# Side-chain replacements in an antibody Fv against ribonuclease VapC

The target is the archaeal ribonuclease VapC: MLIETDVLVAHLKDKDWLKNVADRLLLRVANGDFGEVLVSREVIHEIYYVLSRAGLSKREILNRVGALTQIPNLKWIPTTVDIDLLALALMDQYGLTSIFDAYNAATCLLYDRDRKIISTDSVYDRVVGLARIDPRSLV

Starting Fv, numbered sequentially along its heavy (H:) and light (L:) chains, with target residues left unprefixed: VH: QVQLQESGAGLVKPSETLSLTCGVAGGIIFADEFSWIRQPPGKGLEWIGEIFYEIIKHYNPSLKSRVTISVDTSKSQFSLKLSSVTAADTAVYYCARAGTEKKRANQLDYWGQGTLVTVSS VL: DIQMTQSPSILSASVGDRVTITCRASQSIRKHLAWYQQKPGKAPTLVIYDASKLQSGVPSRFSGTESGTEFTLTISSLQPDDFATYYCQQYYSRTYTFGQGTKLEIK

Co-folded model of the target and the binder:
Amino acid sequence: MLIETDVLVAHLKDKDWLKNVADRLLLRVANGDFGEVLVSREVIHEIYYVLSRAGLSKREILNRVGALTQIPNLKWIPTTVDIDLLALALMDQYGLTSIFDAYNAATCLLYDRDRKIISTDSVYDRVVGLARIDPRSLV
Amino acid sequence: QVQLQESGAGLVKPSETLSLTCGVAGGIIFADEFSWIRQPPGKGLEWIGEIFYEIIKHYNPSLKSRVTISVDTSKSQFSLKLSSVTAADTAVYYCARAGTEKKRANQLDYWGQGTLVTVSS
Amino acid sequence: DIQMTQSPSILSASVGDRVTITCRASQSIRKHLAWYQQKPGKAPTLVIYDASKLQSGVPSRFSGTESGTEFTLTISSLQPDDFATYYCQQYYSRTYTFGQGTKLEIK
């Protein structure tokens, strides 16, 4: 399974409507309940943007991202040209307006053997071949 | 049901380019995953390469420098080109498609009938 | 590359026999293995996918199992239509590889 940005941001913020679910889910990930769970490396760009707009300093963002990367069983997938091309093609084919959503979908399709994405965002339901799993069902 | 049909020249001269087309009855959708496979006479199966989402291409490393696979959705076709052929490239060539409704990796649900390509002077 | 080694290369059996064909991967491929049946002069047909799942339209006498890196195709009661060559294929890596084949012959 791949965790997309909104779940991670919910964990990293001080307040978020999904925070309790995200915290509990990442605890289960750390415990190995799901084996390896994938994360697109591109999510760091979106995390920086969201936390910066929330008023966090660059040092605070670094510390929180650094802690995120230490969670056991998270596998960070580097961006390749294949991911770039597929993300752009998904945006064109399925009308995705967020490039970050497209990168999460593309990374999942290329690297997750089950092609399952953990998100509350129904935009991923547009992508043929991708299965969306609500994080609330995993806690 | 999806039917696949290989077409192209059955005889190719050494050093030239082998060129095959696979017609896809029922049409091609964006999420389709296609492969080319070959079988030398009396021997086993060898995967040549795949194309999926019309643009993502992966090739057998032993053939990668000589192989091009492409899709033409408007013609419901996908193609194989294999350059600089030798007698070792004589084989039955199959096109194949993975199940498009499955959300899993490439297992080849549908195969064409195969076409023999002979590389000879 | 992930190498797939099939055994035996040739298997002689009679109608009604229970037969097993083995495929061993050179590394972990999890469940990403398919079995194909090929009759002379015909294209291969998918029998088993994801190591153990029966393809639609395939008789229930066919089954697949896995143990570590070893995969087994079983035919519980051999029928005349089952004499063919069988190939395994891994699709764990994007460099897909086939086993060398097992020819199942009438005894």
């Amino acid at each position: 399974m791949l965790i997309e940005t909104d779940v991670l941001v919910a964990h990293l913020k001080d307040k978020d409507w999904l925070k309790n679910v995200a915290d509990r889910l990442l605890l289960r990930v750390a415990n190995g309940d799901f084996g390896e769970v994938l994360v697109s490396r591109e999510v760091i760009h979106e995390i920086y943007y969201v936390l910066s707009r929330a008023g966090l300093s660059k040092r605070e963002i670094l510390n929180r991202v650094g802690a995120l990367t230490q969670i056991p069983n998270l596998k960070w997938i580097p961006t390749t040209v294949d991911i770039d091309l597929l993300a752009l093609a998904l945006m064109d084919q399925y009308g995705l307006t967020s490039i970050f959503d497209a990168y999460n979908a593309a990374t999942c399709l290329l690297y997750d053997r089950d092609r399952k994405i953990i998100s509350t965002d129904s935009v991923y339901d547009r992508v043929v071949g991708l299965a969306r799993i609500d994080p609330r069902s995993l806690v | 049901q999806v039917q696949l049909q290989e077409s192209g020249a059955g005889l190719v001269k050494p050093s030239e380019t082998l060129s095959l087309t696979c017609g896809v009855a029922g049409g091609i959708i964006f999420a389709d995953e296609f492969s080319w496979i070959r079988q030398p006479p009396g021997k086993g199966l060898e995967w040549i390469g795949e194309i999926f989402y019309e643009i993502i291409k992966h090739y057998n490393p032993s053939l990668k420098s000589r192989v091009t696979i492409s899709v033409d959705t408007s013609k419901s076709q996908f193609s194989l080109k294999l350059s600089s052929v030798t007698a070792a490239d004589t084989a039955v060539y199959y096109c194949a498609r993975a199940g498009t409704e499955k959300k899993r990796a490439n297992q080849l649900d549908y195969w064409g009938q195969g076409t023999l390509v002979t590389v000879s002077s | 590359d992930i190498q797939m080694t099939q055994s035996p290369s040739i298997l002689s059996a009679s109608v009604g026999d229970r037969v097993t064909i083995t495929c061993r991967a050179s590394q972990s491929i999890r469940k990403h293995l398919a079995w194909y049946q090929q009759k002379p002069g015909k294209a291969p047909t998918l029998v088993i996918y994801d190591a153990s799942k029966l393809q639609s339209g395939v008789p229930s006498r066919f089954s697949g199992t896995e143990s570590g890196t070893e995969f087994t195709l079983t035919i519980s009661s051999l029928q005349p239509d089952d004499f063919a060559t069988y190939y395994c294929q891994q699709y764990y890596s994007r460099t897909y590889t086939f086993g060398q084949g097992t020819k199942l012959e009438i005894k």

All structures and binding effects described here are predicted, not measured.

## 1. H:E54T

The H:E54T variant shows poorer predicted binding than the starting design, which remains the reference. H:E54 lies in CDR-H2 and has no consistent contact with the target. Threonine shortens the side chain and removes its negative charge, and the variant cannot be placed on VapC with confidence. The contacts do not explain the loss.

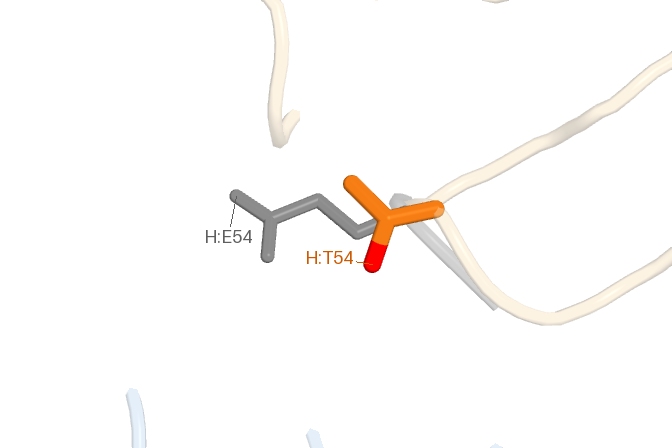
H:E54T, with no target residue near enough to draw; close-ups show the old side chain in gray, the new in orange and target residues in blue. Here and below, any dashes link polar atoms that lie close in one sampled model; the text follows the consensus of the predictions, so the two can differ.

## 2. L:R94K

With L:R94K, the Fv is predicted to bind the target more loosely. In the reference, this CDR-L3 arginine hydrogen-bonds to the backbone of target L110, despite the nearby positive charge of R115. The lysine variant has no reliable binding pose. Since lysine keeps the charge, the likely loss is arginine's reach and its flat, hydrogen-donating guanidinium group. Arginine stays.

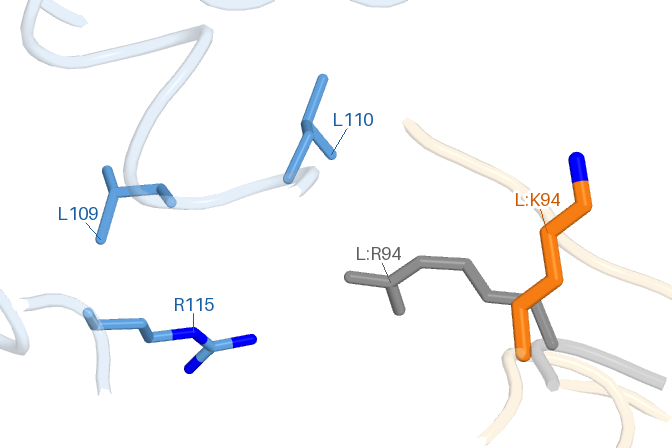
L:R94K beside target L109, L110 and R115.

## 3. H:I56R

On trying H:I56R, modelled binding to the target drops. The CDR-H2 isoleucine rests against D82, L85 and L86 on a target helix, whereas the arginine variant's placement is uncertain. Arginine could in principle pair with D82, but a long, charged side chain probably suits the two leucines poorly. The reference is unchanged.

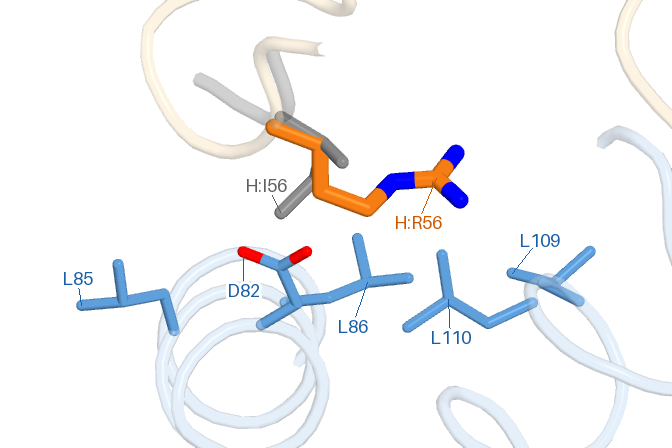
H:I56R laid onto the earlier design's pose, with target D82, L85, L86, L109 and L110.

## 4. L:Y92S

Versus the reference, the L:Y92S variant is predicted to be the stronger binder. The CDR-L3 tyrosine makes no lasting target contact, and serine only grazes R113. Elsewhere, L:K31 gains a salt bridge with target D114, while L:R94 comes near the like charge of R113.

Removing a bulky ring may let the light chain settle differently against this charged target loop, so the benefit looks indirect. This variant becomes the reference.

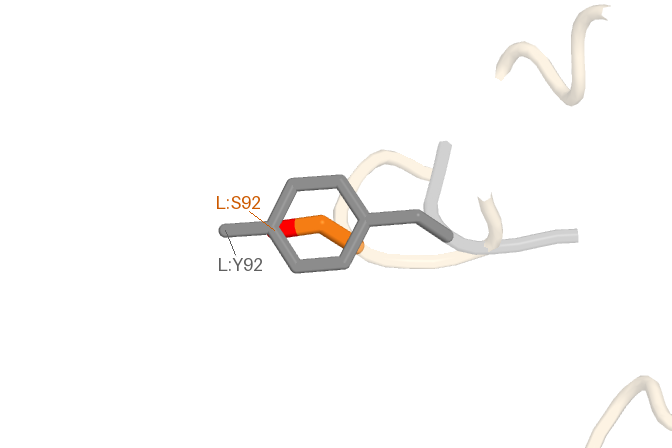
L:Y92S, with no target residue close enough to be shown.

## 5. L:R94E

The complex between the target and the L:R94E variant is predicted to be far weaker than the reference complex. L:R94 now lies against target R113, putting two positive charges close together. Glutamate might seem the natural partner for R113, yet no dependable pose emerges. As lysine also loses ground here, arginine's shape and hydrogen bonding seem to matter more than simple charge matching. The replacement is dropped.

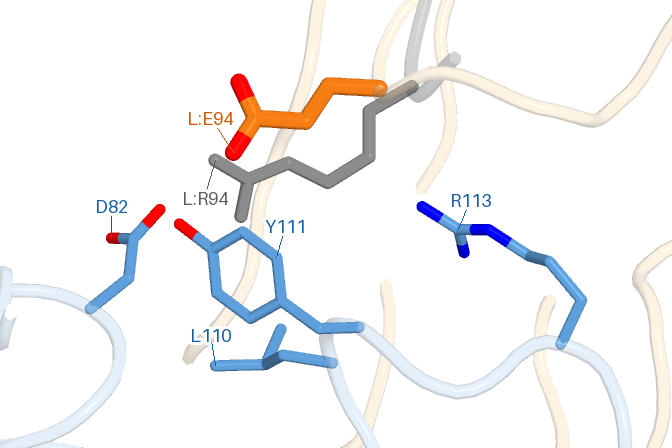
L:R94E superimposed on the earlier design's pose, with target D82, L110, Y111 and R113.

## 6. H:A105G

The H:A105G form of the binder is expected to grip the target much less tightly. This CDR-H3 alanine only brushes target R113 and R115, and with glycine the binding arrangement is unresolved. Such light contacts hardly account for so large a loss. Glycine allows more backbone freedom and may loosen the loop's shape. Alanine is retained.

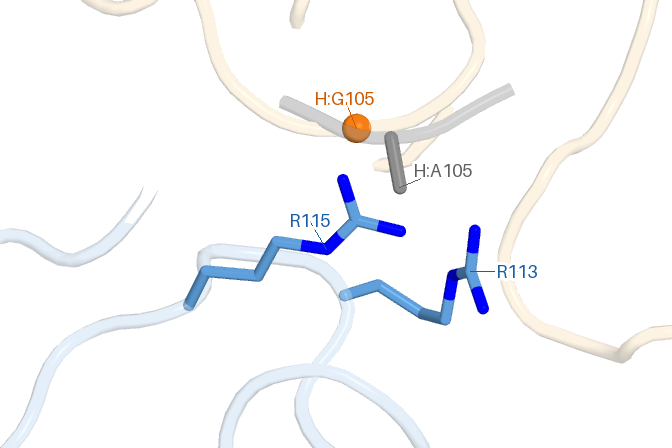
H:A105G near target R113 and R115.

## 7. H:F30L

The H:F30L variant shows poorer computed binding. In CDR-H1, H:F30 covers the helical target residues A89, L90, Q93 and Y94. Leucine is still hydrophobic, but the variant does not dock convincingly. The broad aromatic ring probably fills this patch better than a smaller, branched side chain can. The reference keeps phenylalanine.

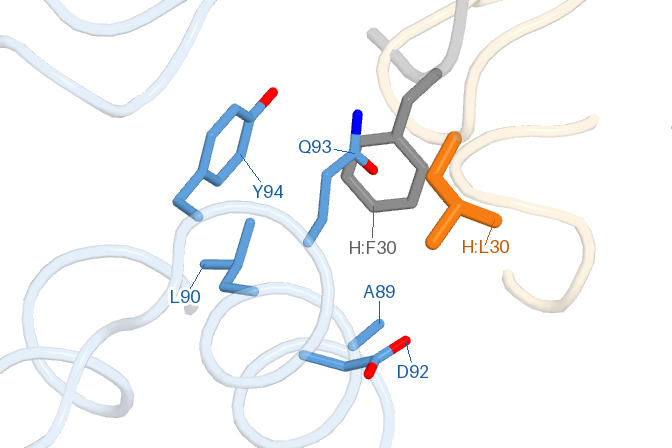
H:F30L with target A89, L90, D92, Q93 and Y94.

## 8. H:H58F and L:H32Y

With H:H58F and L:H32Y together, the Fv is predicted to bind the target more tightly. In CDR-H2, H:H58F trades a hydrogen bond to target D82 for nonpolar contact with L110. In CDR-L1, L:Y32 keeps the histidine's contact with R113 and also reaches D114, lying against it and forming a hydrogen bond. The unchanged H:F52 adds contacts with L109 and R115.

Both replacements make chemical sense: a nonpolar ring meets a leucine, and a longer ring bearing a hydroxyl meets an aspartate. Their separate shares of the gain cannot be read from this variant. Both enter the reference.

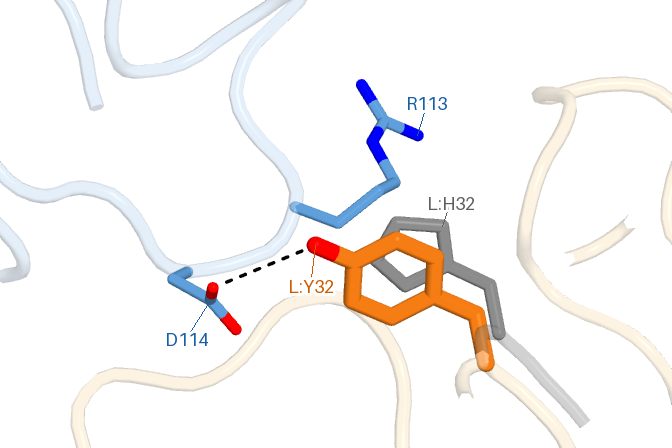
L:H32Y beside target R113 and D114.

## 9. L:Y32Q

On trying L:Y32Q, modelled binding falls sharply. The tyrosine lies against target R113 and D114 and hydrogen-bonds to D114, while the glutamine variant has no well-defined pose. Glutamine can also donate hydrogen bonds, which suggests that the ring's surface and rigidity matter too. This supports keeping L:Y32, although it does not isolate the earlier change from histidine.

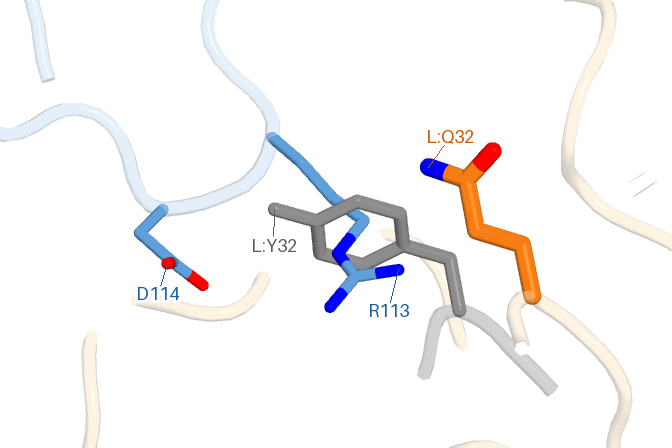
L:Y32Q with target R113 and D114.

## 10. L:S92K

Versus the reference, the L:S92K variant is predicted to be much the weaker binder. Serine makes only marginal contact with target R113, and the lysine variant cannot be reliably positioned. Lysine restores bulk and adds a positive charge near that arginine. Serine's advantage over both tyrosine and lysine suggests that this position favors a small residue. Serine stays.

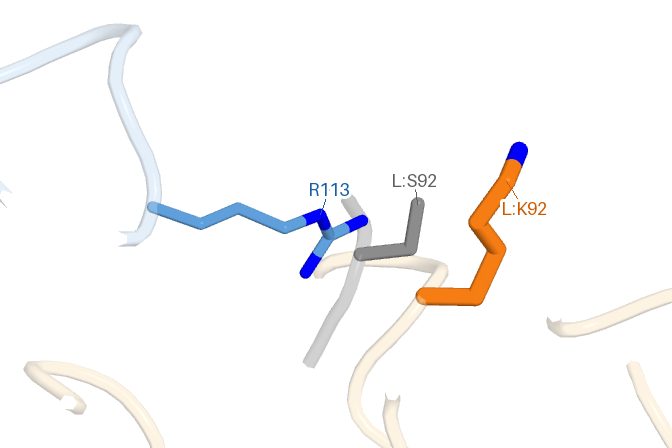
L:S92K next to target R113.

## 11. L:R94I

The complex with the L:R94I variant is computed to hold together far less tightly than the reference complex. In the current reference, L:R94 hydrogen-bonds to the backbone of target L109 and L110 and rests against L110 and R113, close to the charges of R113 and R115.

Isoleucine yields no trustworthy pose. It removes any charge repulsion, but its side chain cannot donate hydrogen bonds. Together with the lysine and glutamate results, this points to a specific role for arginine, which is kept.

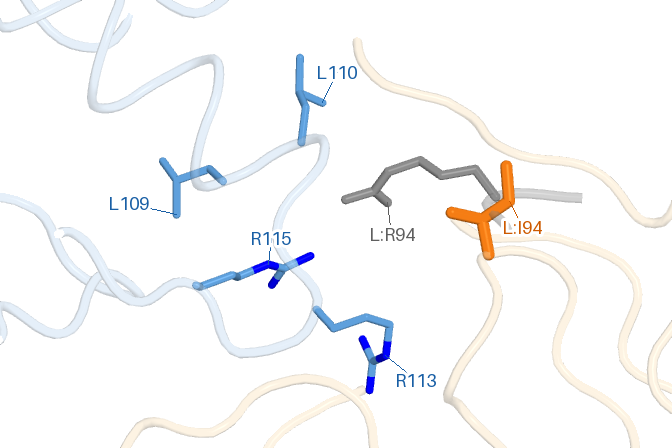
L:R94I with target L109, L110, R113 and R115.

## 12. H:E54T

The H:E54T form of the current reference is predicted to grip the target more tightly. Neither glutamate nor threonine contacts VapC consistently, so the contacts offer no explanation.

The same replacement weakens predicted binding in the starting design. The background now includes L:Y92S, H:H58F and L:H32Y, so the effect appears to depend on the rest of the binder. H:E54T is carried forward.

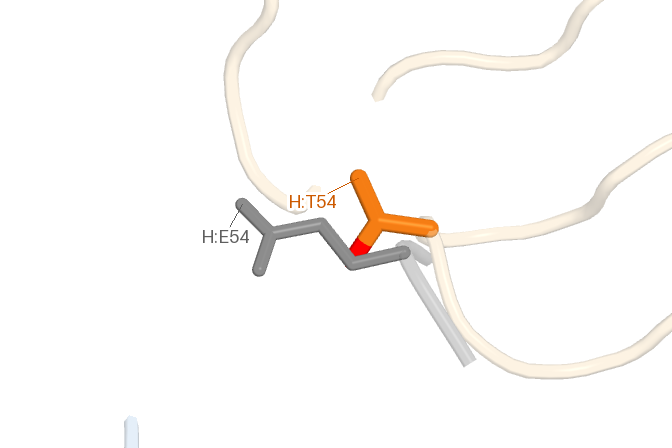
H:E54T, with no target residue within drawing range.

## 13. H:F34L

The H:F34L variant shows better predicted binding. Neither side chain at this CDR-H1 position makes a persistent target contact, but H:I55 regains a contact with target A89 that is present in the starting design. A smaller hydrophobic residue may alter packing within the heavy chain and shift the binding loops. This variant becomes the reference.

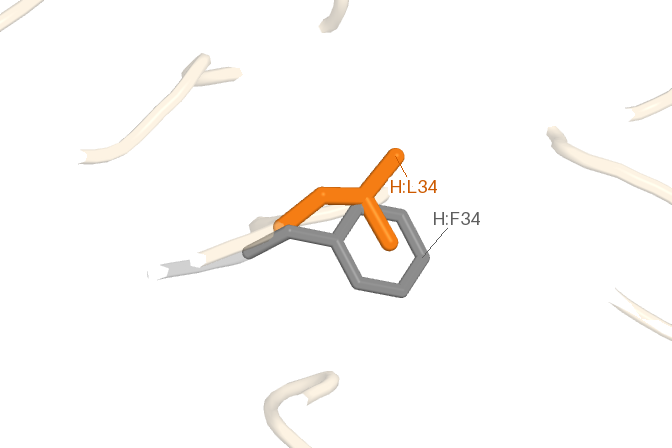
H:F34L, with no target residue near enough to appear.

## 14. H:N106Q

With H:N106Q, the Fv is predicted to bind about as well as the reference. The CDR-H3 asparagine skims target R113 and R115, and glutamine skims only R115. Extending an amide by one methylene seems to matter little where contact is so slight. The reference keeps asparagine.

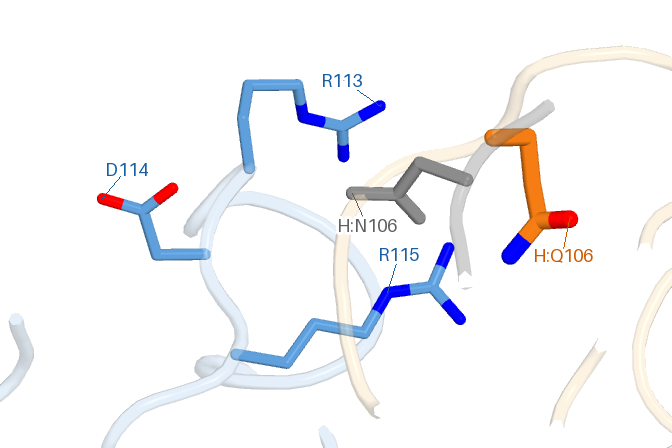
H:N106Q near target R113, D114 and R115.

## 15. H:F52W and H:Y53F

On trying H:F52W with H:Y53F, modelled binding drops steeply. In CDR-H2, H:F52 touches target L86, L109, L110 and R115, whereas tryptophan retains only L110. H:Y53F keeps L86 and L109 but loses L90 and the hydrogen bond to the backbone of V128.

The changes spread across the interface. H:I55 moves from A89 to L85, H:I56 gains L110, and L:Y91 gains a backbone hydrogen bond with R113. Meanwhile, H:F58 loses L110, and the salt bridge from L:K31 to D114 disappears.

The larger tryptophan may displace the loop, and the missing tyrosine hydroxyl may remove an anchor, but neither effect is isolated. Both replacements are discarded.

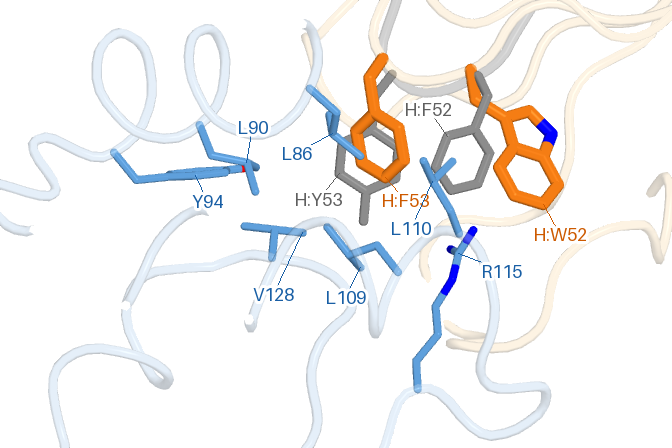
H:F52W and H:Y53F with target L86, L90, Y94, L109, L110, R115 and V128.

## Final design

Variant 13 is the best overall, with far stronger predicted binding than the start and a confidently modelled interface. It carries H:F34L, H:E54T, H:H58F, L:H32Y and L:Y92S.

Final sequence: VH: QVQLQESGAGLVKPSETLSLTCGVAGGIIFADELSWIRQPPGKGLEWIGEIFYTIIKFYNPSLKSRVTISVDTSKSQFSLKLSSVTAADTAVYYCARAGTEKKRANQLDYWGQGTLVTVSS VL: DIQMTQSPSILSASVGDRVTITCRASQSIRKYLAWYQQKPGKAPTLVIYDASKLQSGVPSRFSGTESGTEFTLTISSLQPDDFATYYCQQYSSRTYTFGQGTKLEIK

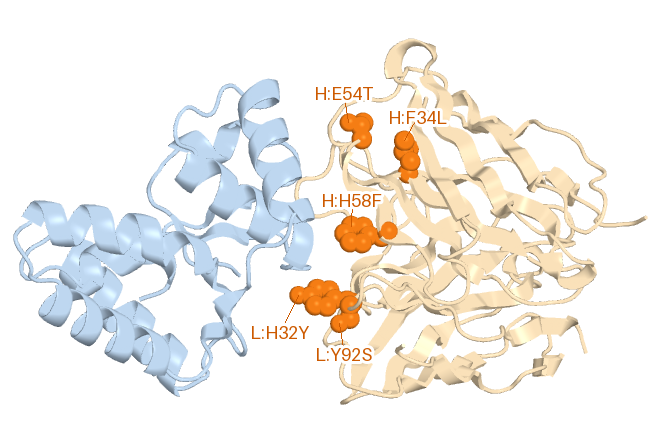
The whole final complex, with the target in pale blue, the binder in pale orange and side chains that differ from the start as orange spheres.

## What VapC wants from a binder

Against the target's leucine-rich helices, the predictions favor aromatic and aliphatic side chains. H:F30 covers A89, L90, Q93 and Y94. H:F52, H:Y53 and H:F58 share L86, L90, L109 and L110, with H:Y53 also hydrogen-bonding to the V128 backbone. H:I55 and H:I56 extend this nonpolar surface.

At the target loop from R113 to R115, they favor specific polar partners. H:E33 pairs with R115, L:K31 pairs with D114, and L:Y32 supplies both a ring and a hydrogen bond. L:R94 reaches the backbone of L109 and L110 and outperforms every replacement tried, despite neighboring positive charges. Around these contacts, the preferred residues are a small L:S92, H:L34 and, in the later background only, H:T54.

The predictions argue against arginine in place of H:I56, lysine in place of L:S92, glycine in place of H:A105, removing the ring of H:F30 or L:Y32, and combining H:F52W with H:Y53F.